# Tuning a minibinder against a Cuniculiplasma GTP-binding protein

The target is a GTP-binding protein from Cuniculiplasma, possibly a single domain of it. Its site spans strands, loops and part of a helix, mixing nonpolar and charged side chains.

Target sequence: MISGRLMWKVSLVGDTESGKSSLISRIVFDSEAGSFINKGLLRKKVSFEDDGKNYHAELIFQEIDGFPDNEKLLAGSSAIIIVVDVTKKLNEGEVTKFIKNSQKKGLLILAANKVDRKYEAVTWKEDLEPMAKKFGLNLYMVSAKQPETVNNMVNGISRLLIGRINGKR

The 65-residue minibinder faces this site with helices 1 and 3.

Starting design: DEEEDEEFDRVIEAFFEFLIERYEEGEDPEEAFGAFAARNPDVPYEIFQALFDIFLSWVELEERR

Folding the sequences together gives this model.
């Protein structure tokens, strides 16, 4: 019997070439807990303890180009990671519009990707923090080349999702 | 635990294998879902619903390619 297992759909949205595929690959293939599902679906097992209770969840990842308003693409999302490439100028209007349209579809996370490219950055933490604060989003500065940043994001998302289940904010 | 984890892995993989294969053969996803669920009555409804939502999202992406 597979009782007590949590299933979390994690959607990654963002412009083409924002690094979504590399982030998913880092998450899934950084440990033995990740694997490939048929036809390009990737999953990762996570286990963690919160308030003395053990949780086991399956994260199933889906990469979506752009900032869709299609309800079918985002349906059932537990978390939606908004990936922003720090080497590109932020389209704040587009991202803000997506956030407003998607806040009730799942936990929204803002991921500033490619932070290892210090000399190419044109979008900085100072550009993103006001938006994150305004909409109550967690902001993660990440790079697929810096595994700890990605692990921190995955752990943060998992704890936030558990908090929502337990009635924590 | 380890044995339960392995069984869960097999259920997830079998679910997507079955539904993707039937979809590629032109079968209605709802009918394929119903057939798979009937063969796996011990799996909680919440798990099947979550998996089916993910599968439908996969179908939407495939139809856009």
């Amino acid at each position: 019997m597979i009782s007590g297992r949590l299933m979390w759909k994690v959607s990654l949205v963002g412009d083409t070439e924002s690094g979504k595929s590399s982030l998913i690959s880092r998450i899934v293939f950084d440990s033995e807990a990740g694997s490939f599902i048929n036809k390009g679906l990737l999953r990762k097992k996570v286990s963690f303890e919160d308030d003395g209770k053990n949780y086991h969840a399956e994260l199933i990842f889906q990469e979506i180009d752009g900032f869709p308003d299609n309800e079918k693409l985002l349906a059932g999302s537990s978390a939606i990671i908004i990936v922003v490439d720090v080497t590109k100028k932020l389209n704040e209007g587009e991202v803000t519009k997506f956030i407003k349209n998607s806040q009730k579809k799942g936990l929204l996370i803002l991921a500033a990707n490619k932070v290892d490219r210090k000399y190419e950055a044109v979008t900085w933490k100072e550009d993103l923090e006001p938006m994150a604060k305004k909409f109550g989003l967690n902001l993660y500065m990440v790079s697929a080349k810096q595994p700890e940043t990605v692990n921190n994001m995955v752990n943060g998302i998992s704890r936030l999702l558990i908090g929502r289940i337990n009635g924590k904010r | 635990d380890e044995e339960e984890d392995e069984e869960f892995d097999r259920v997830i993989e079998a679910f997507f294998e079955f539904l993707i294969e039937r979809y590629e053969e032109g079968e209605d996803p709802e009918e394929a879902f119903g057939a798979f669920a009937a063969r796996n009555p011990d799996v909680p409804y919440e798990i099947f619903q979550a998996l089916f939502d993910i599968f439908l999202s996969w179908v939407e992406l495939e139809e856009r390619r």

All structures and binding outcomes here are computed predictions, not measurements.

## Variant 1

Problem: Where does F8Y+I54V land relative to the starting design?

Solution: Above it in predicted binding, becoming the current lead. On helix 1, Y8 loses target M7 but hydrogen-bonds to target E58. On helix 3, the smaller V54 keeps target K9 and I60, adding packing and a backbone hydrogen bond with Q62. Either mutation could be responsible.

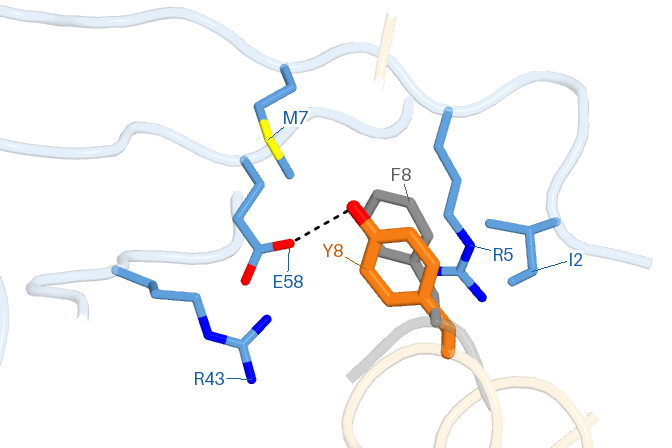
F8Y, with the old side chain gray, the new one orange, and target I2, R5, M7 and E58 blue. Dashes in these pictures mark polar contacts in a single prediction; the text goes by what most predictions agree on, which may be fewer bonds.

## Variant 2

Problem: What's the binding verdict on S57V?

Solution: Unfavorable: weaker predicted binding. S57, on helix 3, hydrogen-bonds to target K9, Q62 and the backbone of K72 and L73. Valine still touches Q62 and L73, but this polar spot apparently needs the hydroxyl.

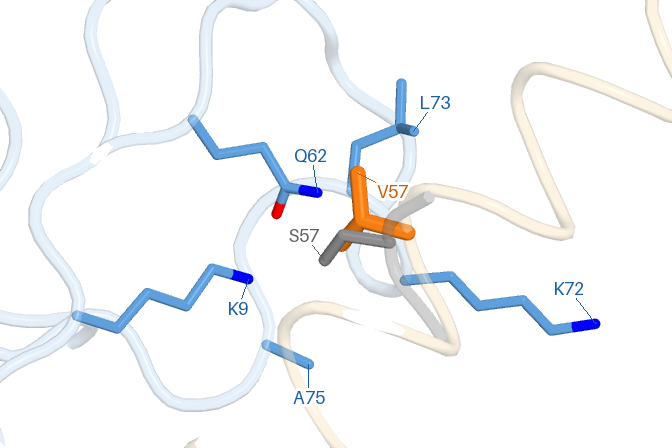
S57V with target K9, Q62, K72 and L73.

## Variant 3

Problem: What is the expected binding outcome of E24V+E60K?

Solution: Probably greatly diminished binding. In the current lead, E24 forms a salt bridge with target K39, and E60 hydrogen-bonds to target N70 beside K72. Losing negative charge near these lysines may hurt, but the variant cannot be placed reliably on the target.

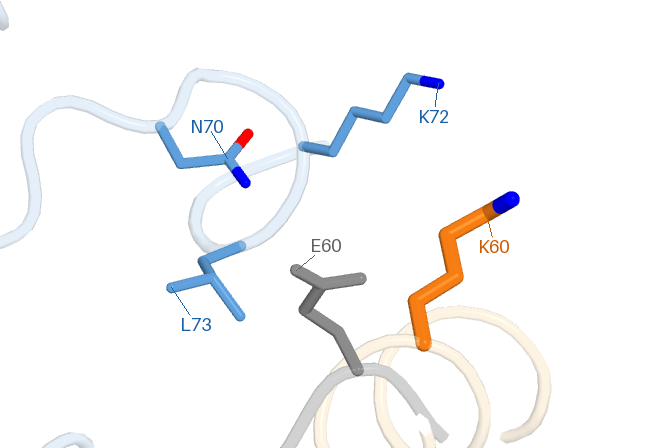
E60K with target N70, K72 and L73.

## Variant 4

Problem: Is A50G likely to strengthen binding?

Solution: No, it probably weakens it. The methyl group of binder A50 rests on target M7. Glycine removes that group and may loosen helix 3, though the modelled complex is too uncertain to confirm a cause.

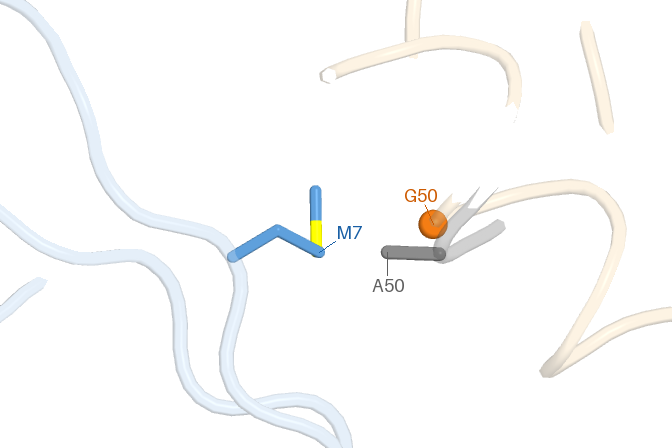
A50G with target M7.

## Variant 5

Problem: Where does D53F land relative to the current lead?

Solution: Above it in predicted binding, so it is carried forward. On helix 3, aspartate touches target G76, whereas phenylalanine covers A75 too. A flat nonpolar ring plausibly suits these small loop residues better than a charge does.

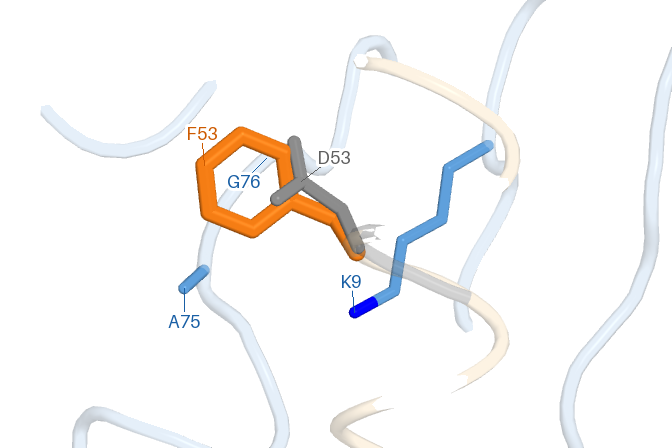
D53F with target K9, A75 and G76.

## Variant 6

Problem: What's the binding verdict on Y8W+A50V?

Solution: Favorable: stronger predicted binding, and both mutations are kept. Binder W8 retains the hydrogen bond to target E58 and adds packing against M7 and E58. V50 extends alanine's contact with target M7 to K9. This pair alone cannot show which change helps.

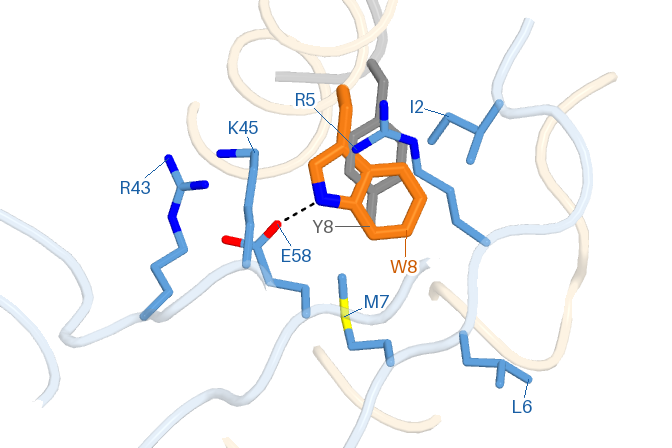
Y8W with target I2, R5, M7 and E58.

## Variant 7

Problem: What is the expected binding outcome of E7D+E13K?

Solution: Probably unchanged binding, so the current lead stays. On helix 1, D7 loses target M1, while K13 gives up a salt bridge to target R43 and only grazes S35, F36 and I37. New salt bridges, from binder E4 to target R5 and binder D5 to target K45, may compensate.

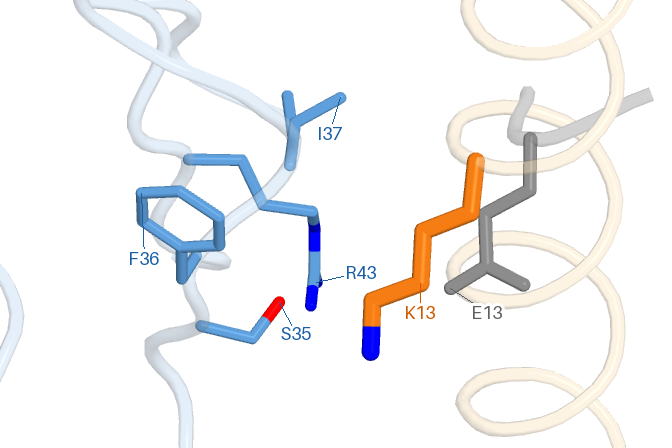
E13K with target S35, F36, I37 and R43.

## Variant 8

Problem: Is D9Q likely to strengthen binding?

Solution: No, it probably weakens it greatly. D9, on helix 1, forms salt bridges with target R43 and K45. With glutamine, the binder docks differently and Q9 hydrogen-bonds to target Q62 instead. The penalty may reflect this wider rearrangement.

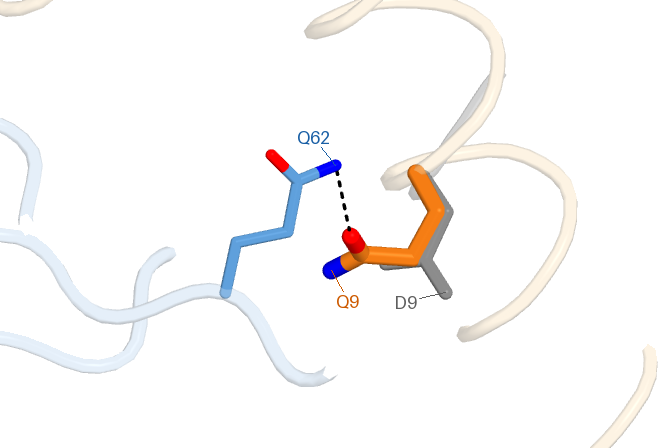
D9Q with target Q62, the old binder superimposed on the new pose.

## Variant 9

Problem: Where does L51E land relative to the current lead?

Solution: Below it in predicted binding. Glutamate keeps leucine's contact with target M7 and gains a salt bridge to R43, but the binder shifts and its W8 leaves target I2 and M7. A charge here on helix 3 seems to cost more packing than it repays.

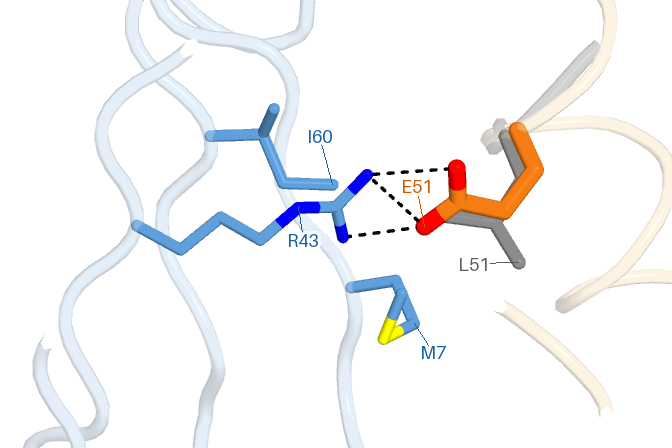
L51E with target M7, R43 and I60.

## Variant 10

Problem: What's the binding verdict on V50A+L61F?

Solution: Unfavorable: much weaker predicted binding. A50 keeps target M7 but loses K9, and F61 only brushes target L73, where leucine fits closely. Binder V54 also loses its backbone hydrogen bond to target Q62. Together, the mutations may seat helix 3 less well.

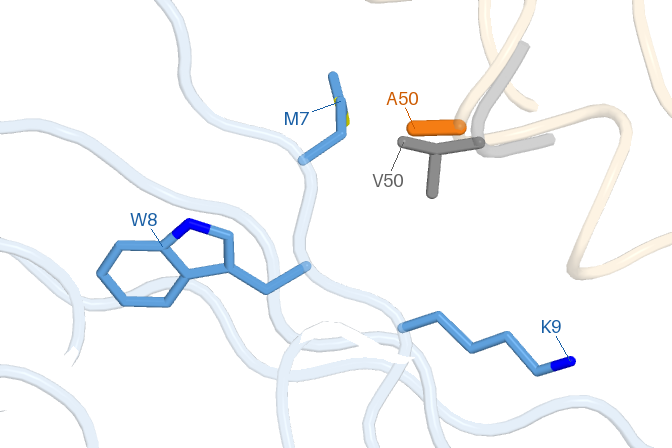
V50A with target M7, W8 and K9.

## Variant 11

Problem: What is the expected binding outcome of F16M+F53Y?

Solution: Probably unchanged binding, and neither is kept. Like the phenylalanines they replace, M16 lies against target L41 and Y53 covers target A75 and G76. Similar nonpolar surfaces apparently do similar jobs.

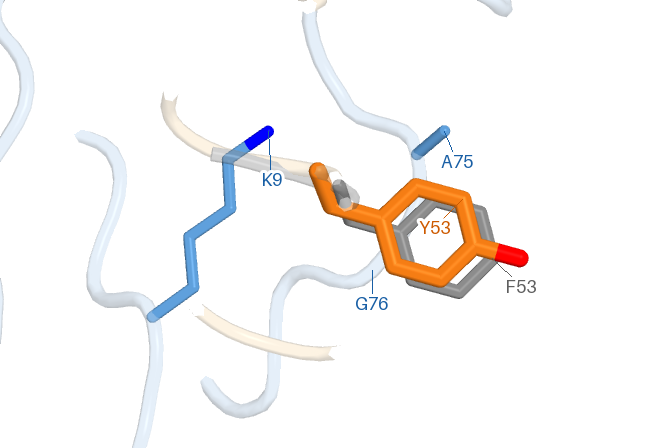
F53Y with target K9, A75 and G76.

## Variant 12

Problem: Is V50S+E60F likely to strengthen binding?

Solution: No, it probably weakens it greatly. Small, polar S50 loses target K9 and scarcely reaches M7. F60 still meets target N70 and L73, but its ring cannot replace glutamate's hydrogen bond to N70. Both losses may contribute.

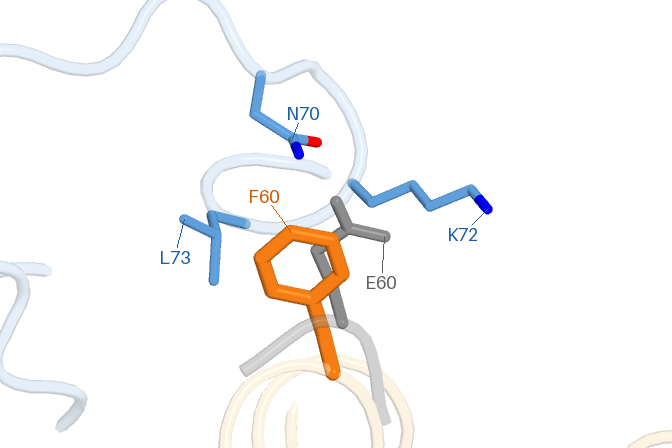
E60F with target N70, K72 and L73.

## Variant 13

Problem: Where does V50L+E60D land relative to the current lead?

Solution: Far below it in predicted binding. L50 touches target W8 as well as M7 and K9. The shorter D60 keeps its hydrogen bond to target N70 but loses packing there, and binder W8 loses target E58. These modest changes do not readily explain so large a drop.

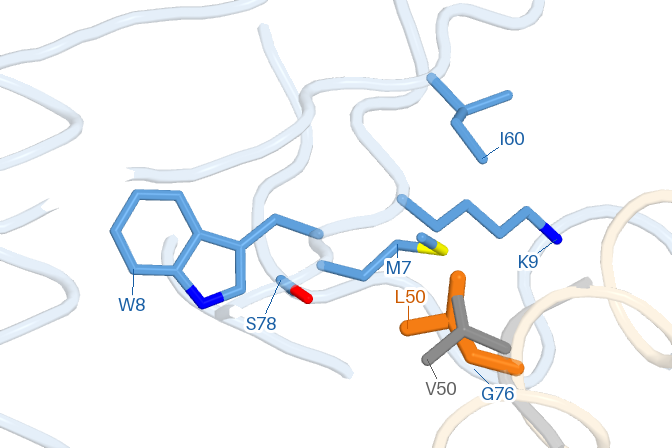
V50L with target M7, W8 and K9.

## Variant 14

Problem: What's the binding verdict on L51K+L61A?

Solution: Unfavorable: much weaker predicted binding. Binder L51 and L61 sit against target M7 and L73, respectively. Charging one and shortening the other plausibly undermines helix 3's nonpolar face, although no dependable bound arrangement emerges.

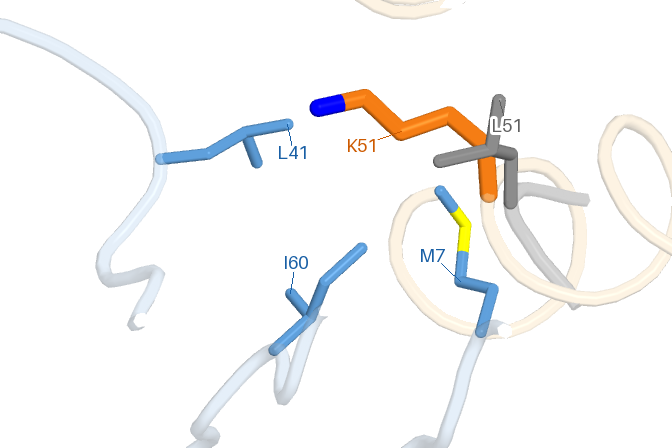
L51K with target M7, L41 and I60, the variant superimposed on the earlier design's pose.

## Variant 15

Problem: What is the expected binding outcome of D9G?

Solution: Probably unchanged binding, so D9 stays. Glycine forfeits the salt bridges to target R43 and K45 but removes a like charge near target E58. Binder D5 now pairs with target K45, and binder I12 gains target I37 and I60, perhaps compensating. Lost salt bridges alone therefore seem insufficient to explain D9Q.

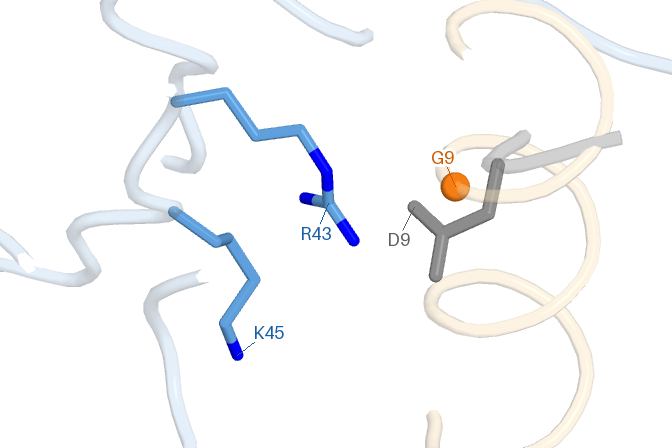
D9G with target R43 and K45.

## Variant 16

Problem: Is W8Y likely to strengthen binding?

Solution: Yes, likely, and it becomes the current lead. Y8 keeps target I2 and R5 while releasing M7 and E58. Elsewhere, binder I20 and E24 engage target K39, and binder L51 reaches target L41. The smaller ring may let the binder settle better. Only A50V separates this design from variant 5, which points to valine as the useful change in variant 6.

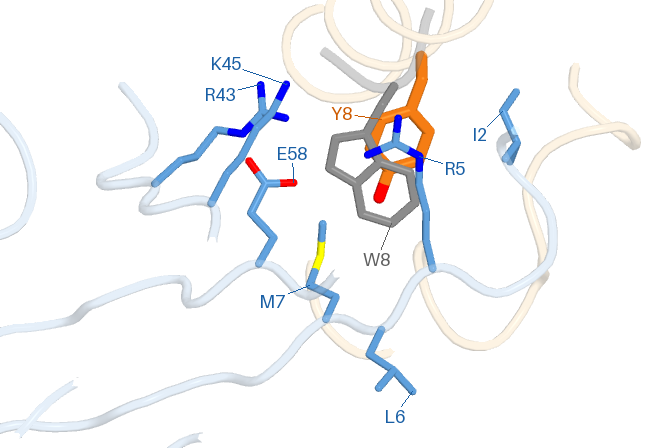
W8Y with target I2, R5, M7 and E58.

## What this target wants

The best design is variant 16, carrying F8Y+A50V+D53F+I54V. Its interface is confidently modelled, and its predicted binding is far better than the starting design's.

Final design: DEEEDEEYDRVIEAFFEFLIERYEEGEDPEEAFGAFAARNPDVPYEIFQVLFFVFLSWVELEERR

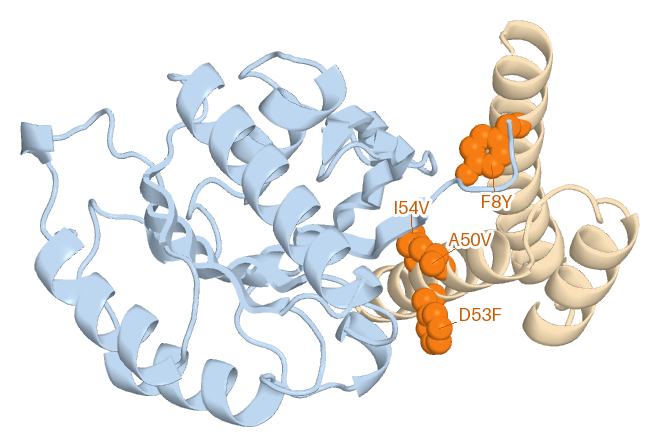
The final complex, with the target pale blue, the binder pale orange and side chains that differ from the start as orange spheres.

The predictions favor a closely fitted nonpolar face on helix 3. The clearest gains are valine at binder position 50, against target M7 and K9, and an aromatic ring at 53, over target A75 and G76. Binder L51, V54 and L61 complete this face, though positions 54 and 61 are never mutated alone.

They also favor polar partners alongside: serine at binder position 57 for target K9, Q62 and nearby backbone, and probably glutamate at 60 for target N70, although that evidence comes only from paired mutations.

On helix 1, they prefer tyrosine to tryptophan at position 8, given V50, and accept phenylalanine or methionine at 16. Acidic binder residues complement target R5, K39, R43 and K45, though some of these salt bridges appear dispensable.

The predictions argue against glycine at binder position 50, charge at 51, valine at 57 and glutamine at 9. Serine or leucine at 50 is also suspect, with the blame possibly shared by position 60.